Student: The target is a DUF2835 family protein from Alteromonadaceae, with this sequence: MSQTYFFSLDVSIQECEQLYTGLHHTVTATAHNGLRVQLPSANLRKFIKPNGIKGVFCMIVDSHNKIQSFQQVK

The starting binder is a nanobody, numbered sequentially along its chain: QVQLQESGGGLVQAGGSLRLSCAASGNVFSIHLTGWYRQAPGKERELVASIVSDGITYYADSVKGRFTISRDNAKNTVYLQMNSLKPEDTAVYYCAATPKSGGGLYIGPGPPDDYWGQGTQVTVSS

Structure prediction before any mutation:
Amino acid sequence: MSQTYFFSLDVSIQECEQLYTGLHHTVTATAHNGLRVQLPSANLRKFIKPNGIKGVFCMIVDSHNKIQSFQQVK
Amino acid sequence: QVQLQESGGGLVQAGGSLRLSCAASGNVFSIHLTGWYRQAPGKERELVASIVSDGITYYADSVKGRFTISRDNAKNTVYLQMNSLKPEDTAVYYCAATPKSGGGLYIGPGPPDDYWGQGTQVTVSS
Repeated sequence: MSQTYFFSLDVSIQECEQLYTGLHHTVTATAHNGLRVQLPSANLRKFIKPNGIKGVFCMIVDSHNKIQSFQQVK
Repeated sequence: QVQLQESGGGLVQAGGSLRLSCAASGNVFSIHLTGWYRQAPGKERELVASIVSDGITYYADSVKGRFTISRDNAKNTVYLQMNSLKPEDTAVYYCAATPKSGGGLYIGPGPPDDYWGQGTQVTVSS
């Protein structure tokens, strides 16, 4: 069975620069249900806007912890 | 740092109501998410409800429709209104705060530890 996580981000454009440094391949977010979820930093790069990353995100993972979808929903 | 103080627990009859309070002090602007957790004897601690600094709330299925989480920013206090209480709601209830860092995104060695209150006992008698 798949698992669905929602989390909120408000990352400044300055902080987004760390997603390109190559020093950290993964990042961690706290989901609305309190769980800490790890995801590849590359999944976030496509959401970077001039004002950073702002919004609510939905991530769906399968039973083997493989990301099936990762989308901004607000 | 952030300190959390719970209050409002007690003994109540099934079907009754209680309101828990979690007062935050210190660097309160550094809080991203505040959650209410509970732990009954012999059970693992579980999240009951949470509220994000942006106002989004979450509820565990076991409490949806009965419990309401809210925040009073003027008092730096998060509330858990518990209605229609059942004996299975009996537990120690803990308030916890997840630090705001990187806008909710933790890059590098990992997120900082959450801040925890001391807990408040809720007992629901049949």

Tutor: All the structures and binding effects we discuss are inferred by computation, not measured.

Student: What happens in the first round, with phenylalanine in place of Ile107 in the binder's CDR3?

Tutor: It brings a predicted gain and is carried forward. Like isoleucine, phenylalanine rests against the target's Gln18, Leu19, His24 and Val27, and its backbone now hydrogen-bonds to His24. The binder's Leu105 loses contact with Val27, but the broad ring may cover this partly nonpolar patch better.

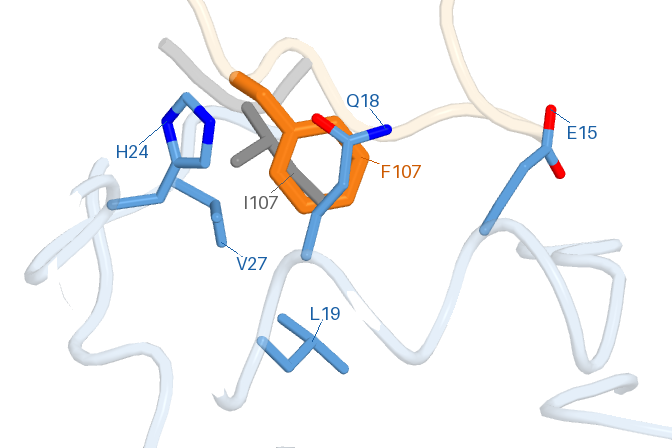
Phenylalanine in place of Ile107 near the target's Gln18, Leu19, His24 and Val27, with the old side chain gray, the new one orange and target residues blue. Only one of the repeated predictions is pictured each time, with dashes for its possible hydrogen bonds; only those that persist from model to model count as bonds in the text.

Student: And tyrosine in place of Gly102, in the same loop?

Tutor: The prediction is a gain, so Tyr102 joins Phe107 in the best design so far. Glycine only grazes the target's Val11 and Glu15, whereas tyrosine lies against Glu15 and Gln18 on a target helix. A ring with a polar tip plausibly suits these polar neighbors.

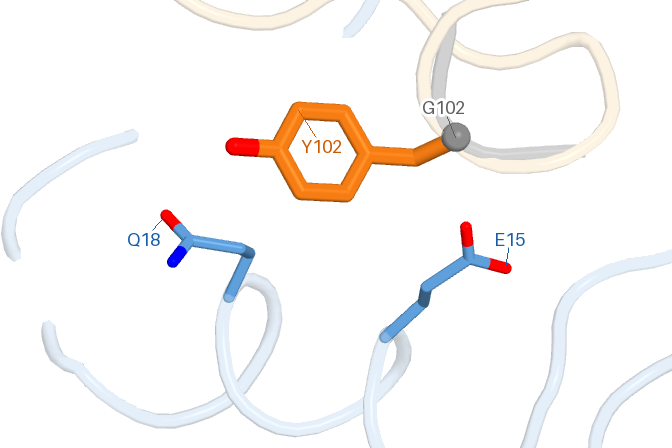
Tyrosine in place of Gly102, beside the target's Glu15 and Gln18.

Student: What about proline in place of Leu105, also in CDR3?

Tutor: That gives a large predicted loss. Leucine nestles among the target's hydrophobic Leu9, Val11 and Leu44, but with proline no reliable binding arrangement emerges. Proline has less reach and constrains the backbone, and either could disrupt the fit.

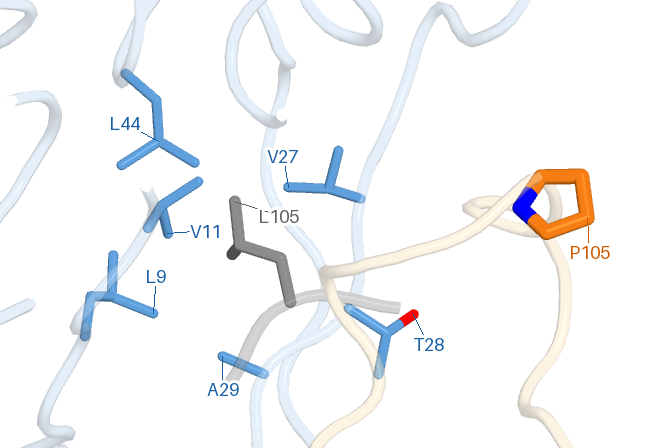
Proline in place of Leu105, laid onto the earlier design's pose near the target's Leu9, Val11 and Leu44.

Student: Suppose we put methionine in place of Leu105?

Tutor: Predicted binding is about unchanged, so leucine stays. Methionine keeps the target's Val11 and Leu44 and trades Leu9 for Leu19 and Val27, while the binder's Pro112 settles against the target's Arg36. A flexible, nonpolar chain seems an even exchange here.

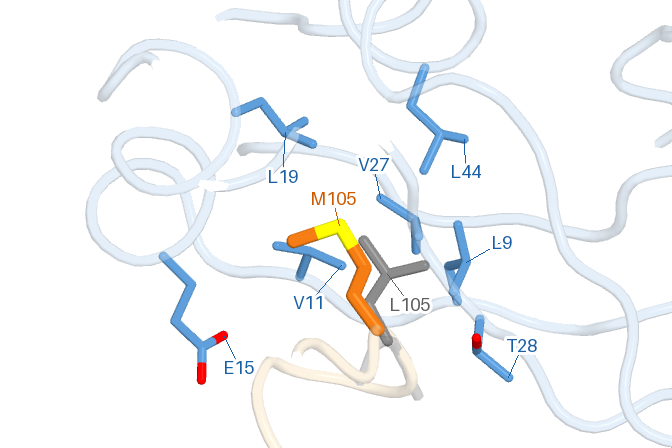
Methionine in place of Leu105, among the target's Leu9, Val11, Leu19, Val27 and Leu44.

Student: How does phenylalanine in place of Leu105 fare?

Tutor: The result is a large predicted loss. The ring keeps leucine's partners and adds the target's Leu19, Val27 and Ala29, and the binder's Gly108 gains hydrogen bonds to the target's Thr26 and Thr28. However, the binder's Tyr102 loses the target's Gln18. The contacts alone don't explain such a drop, though a rigid ring may crowd the site and shift the loop.

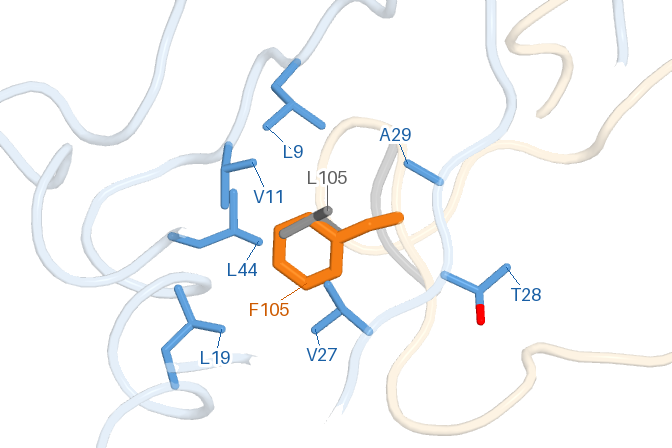
Phenylalanine in place of Leu105, among the target's Leu9, Val11, Leu19, Val27, Ala29 and Leu44.

Student: In CDR2, what does histidine in place of Ser50 do?

Tutor: It leads to a large predicted loss. Serine hydrogen-bonds to the backbone of the target's His32, and with histidine the complex cannot be modelled with confidence. The ring is probably too bulky for a spot so near the target's main chain.

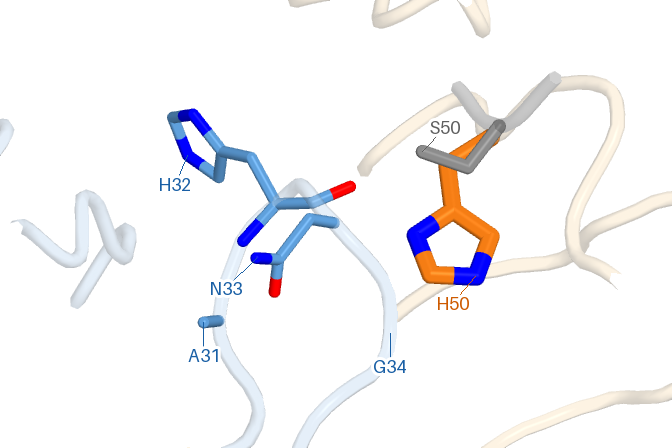
Histidine in place of Ser50, with the target's Ala31, His32, Asn33 and Gly34.

Student: And phenylalanine in place of Tyr58, also in CDR2?

Tutor: The prediction holds about level, and tyrosine stays. Either ring lies against the target's His32 and Asn33, which suggests the hydroxyl adds little. Elsewhere, the binder's Leu105 regains the target's Val27.

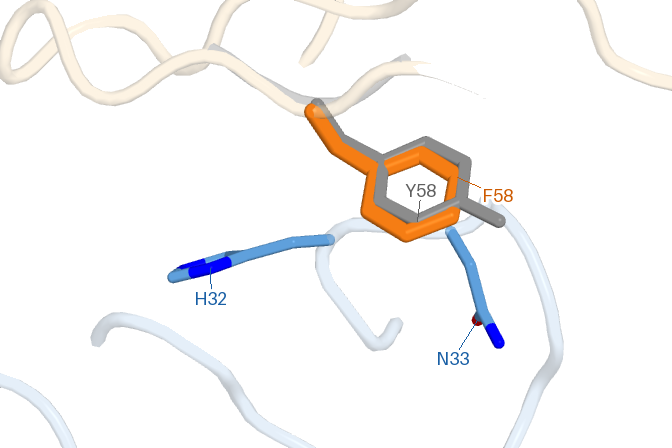
Phenylalanine in place of Tyr58, beside the target's His32 and Asn33.

Student: Back in CDR3, what comes of arginine in place of Phe107?

Tutor: A large loss is predicted. Arginine keeps the target's Gln18 but gives up Leu19, His24 and Val27, although the binder's Leu105 picks up Val27. A charged side chain appears poorly matched to the nonpolar part of this patch.

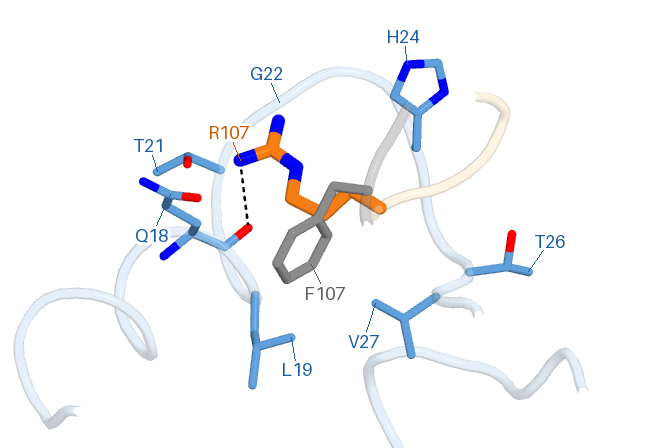
Arginine in place of Phe107, with target residues including Gln18, Leu19, His24 and Val27.

Student: What about leucine in place of Phe107?

Tutor: This is a predicted loss, milder than with arginine. Leucine holds the target's Gln18, His24 and Val27 and makes the backbone hydrogen bond to His24, but misses Leu19. The binder's Leu105 again reaches Val27. Since isoleucine touches Leu19 and also trails phenylalanine, the ring's size and shape probably matter more than any single contact.

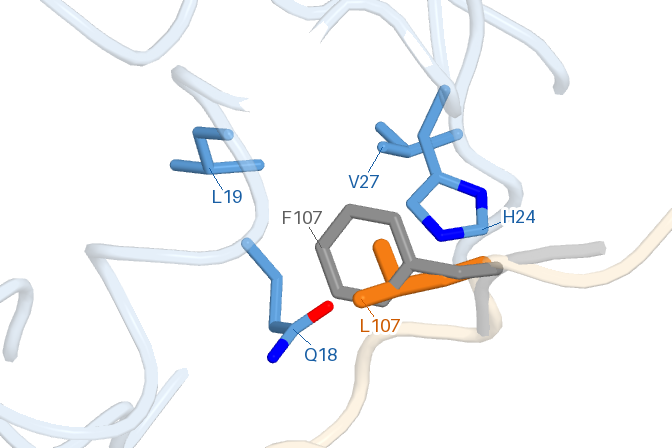
Leucine in place of Phe107, near the target's Gln18, Leu19, His24 and Val27.

Student: What does the next round show, with leucine in place of Gly104 in CDR3?

Tutor: It shows a large predicted loss. Glycine lightly brushes the target's Ser8, Leu9, Thr28, Ala29 and Thr30, while leucine leaves no dependable model of the complex. There may be no room for a side chain against these strands, or the loop may need glycine's backbone freedom.

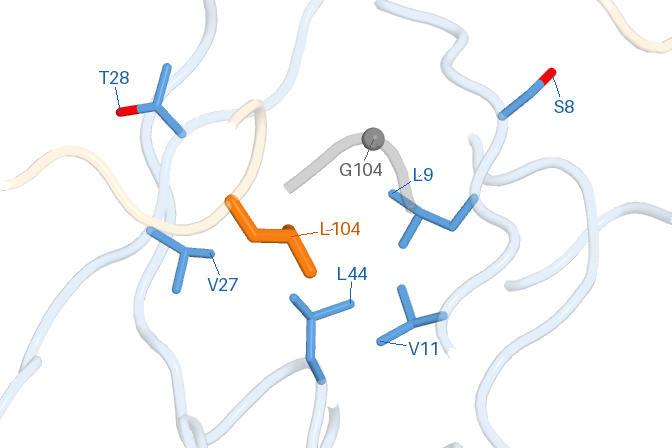
Leucine in place of Gly104, laid onto the earlier design's pose near the target's Ser8, Leu9 and Thr28.

Student: How about threonine in place of Ser50?

Tutor: Neither gain nor loss is predicted, so serine remains. Threonine also has a hydroxyl and preserves the hydrogen bond to the backbone of the target's His32. Its extra methyl group apparently fits.

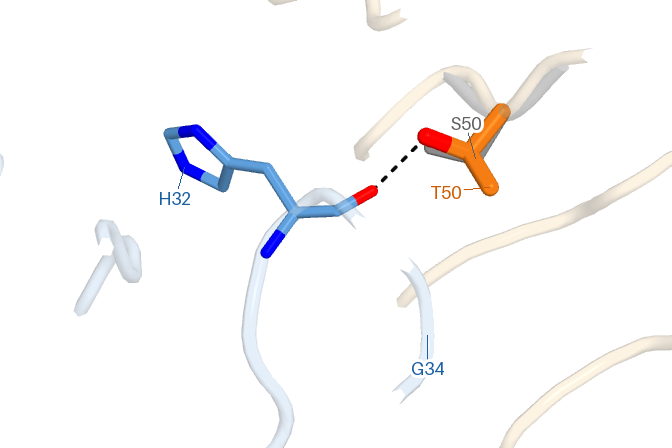
Threonine in place of Ser50, beside the target's His32 and Gly34.

Student: And threonine in place of Ile56, in CDR2?

Tutor: Modelled binding stays much the same, and isoleucine is kept. In the best design so far, isoleucine touches the target's His32 and Val56. The smaller, more polar threonine keeps only His32, so the Val56 contact seems dispensable.

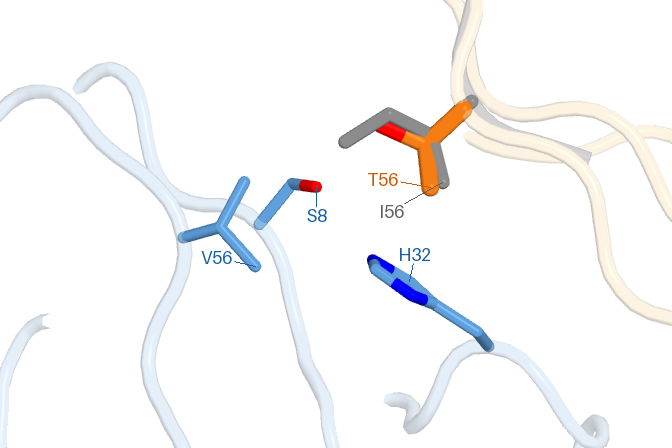
Threonine in place of Ile56, with the target's Ser8, His32 and Val56.

Student: What follows from phenylalanine in place of Ser101, in CDR3?

Tutor: A predicted gain follows, and Phe101 enters the best design so far. Both side chains only skim the target's Glu15, so direct contact doesn't explain it. Elsewhere, the binder's Leu105 reaches the target's Val27, and its Pro112 takes over from Pro111 in resting on the target's Arg36. The ring might influence the loop's shape, but similar shifts appear in rounds without a gain.

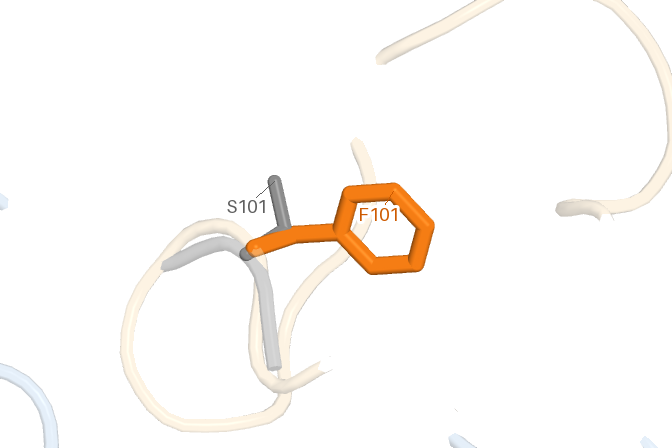
Phenylalanine in place of Ser101, with no target residue close enough to be drawn.

Student: What about asparagine in place of Thr98, early in CDR3?

Tutor: That replacement gives a predicted loss. Both residues sit against the target's Thr30, so the contacts offer no clear reason. Threonine's compact, branched shape may fit better than a polar amide.

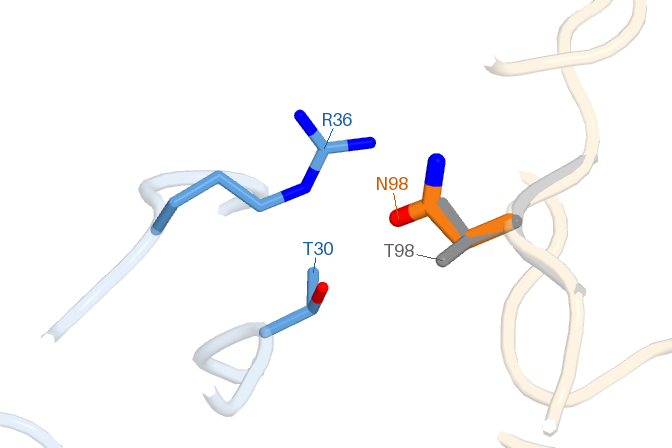
Asparagine in place of Thr98, near the target's Thr30 and Arg36.

Student: In CDR1, how does isoleucine in place of Leu33 compare?

Tutor: It comes out about even in the prediction, so leucine stays. Leucine leans on the target's His32 and isoleucine on Thr30 instead. These similarly sized nonpolar residues seem to make equally useful contacts.

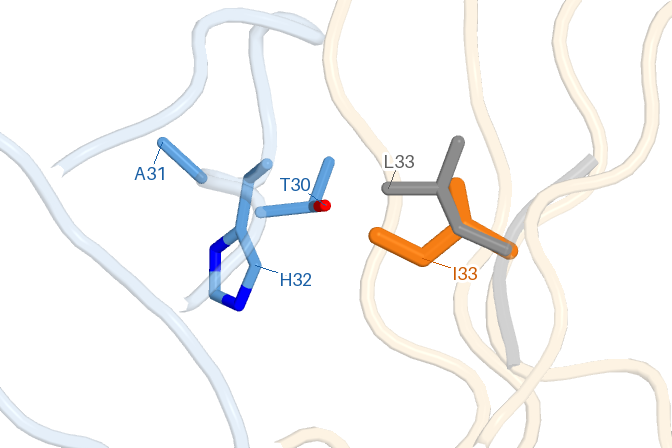
Isoleucine in place of Leu33, near the target's Thr30, Ala31 and His32.

Student: And methionine in place of Asp54, in CDR2?

Tutor: The outcome is a predicted loss. Aspartate hydrogen-bonds to the target's Ser8, whereas methionine finds no lasting contact, and the binder's Val52 also loses the target's His32. A nonpolar chain is likely a poor partner for the serine.

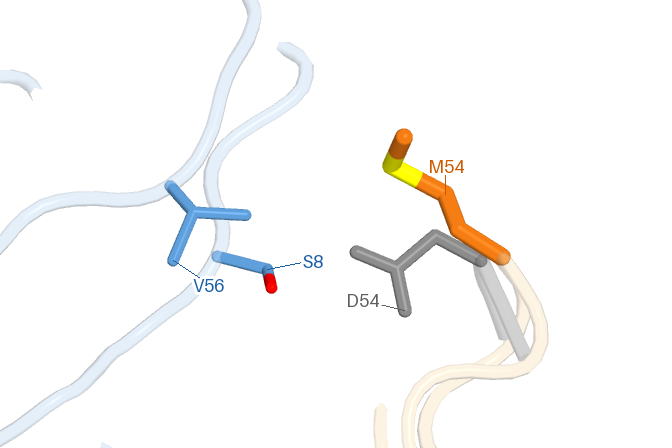
Methionine in place of Asp54, with the target's Ser8 and Val56.

Student: What happens with valine in place of Ser50?

Tutor: It produces a large predicted loss. The hydrogen bond disappears, leaving only glancing contact with the target's His32, Asn33 and Gly34, and the binder's Leu33 moves from the target's His32 to Thr30. Valine is shaped much like the tolerated threonine, so the missing hydroxyl is the likely cause.

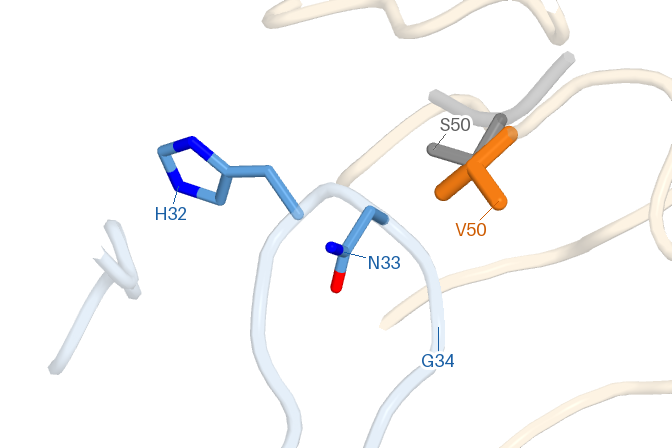
Valine in place of Ser50, beside the target's His32, Asn33 and Gly34.

Student: And glutamate in place of Asp54?

Tutor: Here the prediction is a loss, so aspartate stays. Glutamate keeps both the charge and the hydrogen bond to the target's Ser8, so the contacts don't account for it. Like methionine, it is longer and more flexible than aspartate, which may be a disadvantage here.

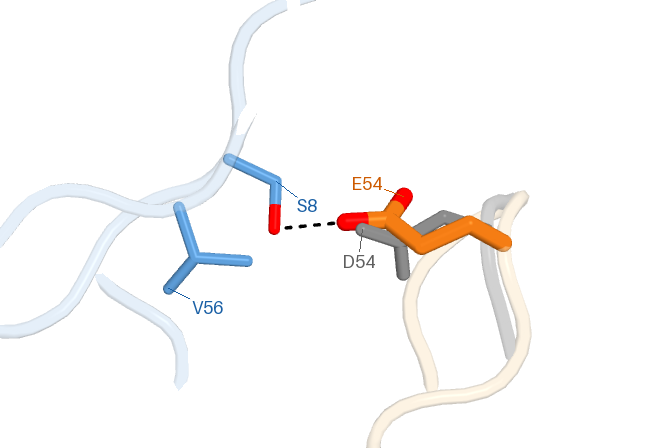
Glutamate in place of Asp54, with the target's Ser8 and Val56.

Student: Which design is best overall?

Tutor: The one carrying Phe101, Tyr102 and Phe107. It shows a large predicted gain over the start, and its interface is modelled with confidence. Its sequence is: QVQLQESGGGLVQAGGSLRLSCAASGNVFSIHLTGWYRQAPGKERELVASIVSDGITYYADSVKGRFTISRDNAKNTVYLQMNSLKPEDTAVYYCAATPKFYGGLYFGPGPPDDYWGQGTQVTVSS

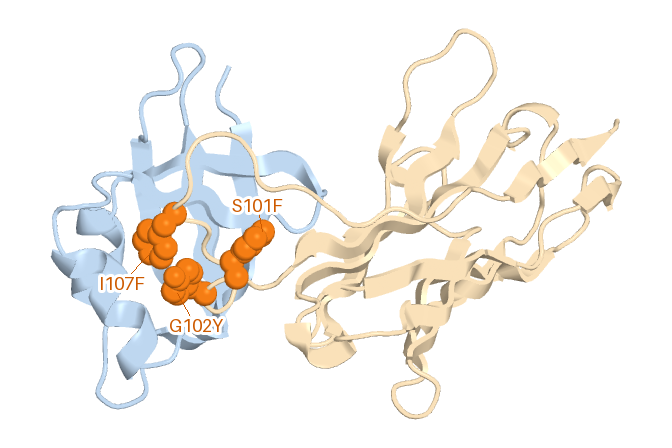
The whole final complex, with the target pale blue, the binder pale orange and the side chains that differ from the start as orange spheres.

Student: So what does this target want from a binder?

Tutor: The predictions favor a CDR3 that combines backbone pairing with fitted nonpolar contacts. The binder's Gly103 and Tyr106 form main-chain hydrogen bonds with the target's Asp10 and Thr28, and its Asp114 forms a salt bridge with the target's Arg36, though no round tests these positions. Binder position 105 prefers leucine or methionine for the hydrophobic site around the target's Val11 and Leu44. Phenylalanine at 107 covers the patch around the target's Leu19 and Val27, and tyrosine at 102 meets its Glu15 and Gln18. Phenylalanine at 101 and threonine at 98 are also favored, for less clear reasons.

In CDR2, the predictions favor a small hydroxyl-bearing residue at 50 for the backbone of the target's His32, and aspartate at 54 for its Ser8. Binder positions 33, 56 and 58 tolerate the modest replacements tried. The predictions argue against bulk at 104, proline or phenylalanine at 105, arginine or leucine at 107, histidine or valine at 50, and longer chains at 54.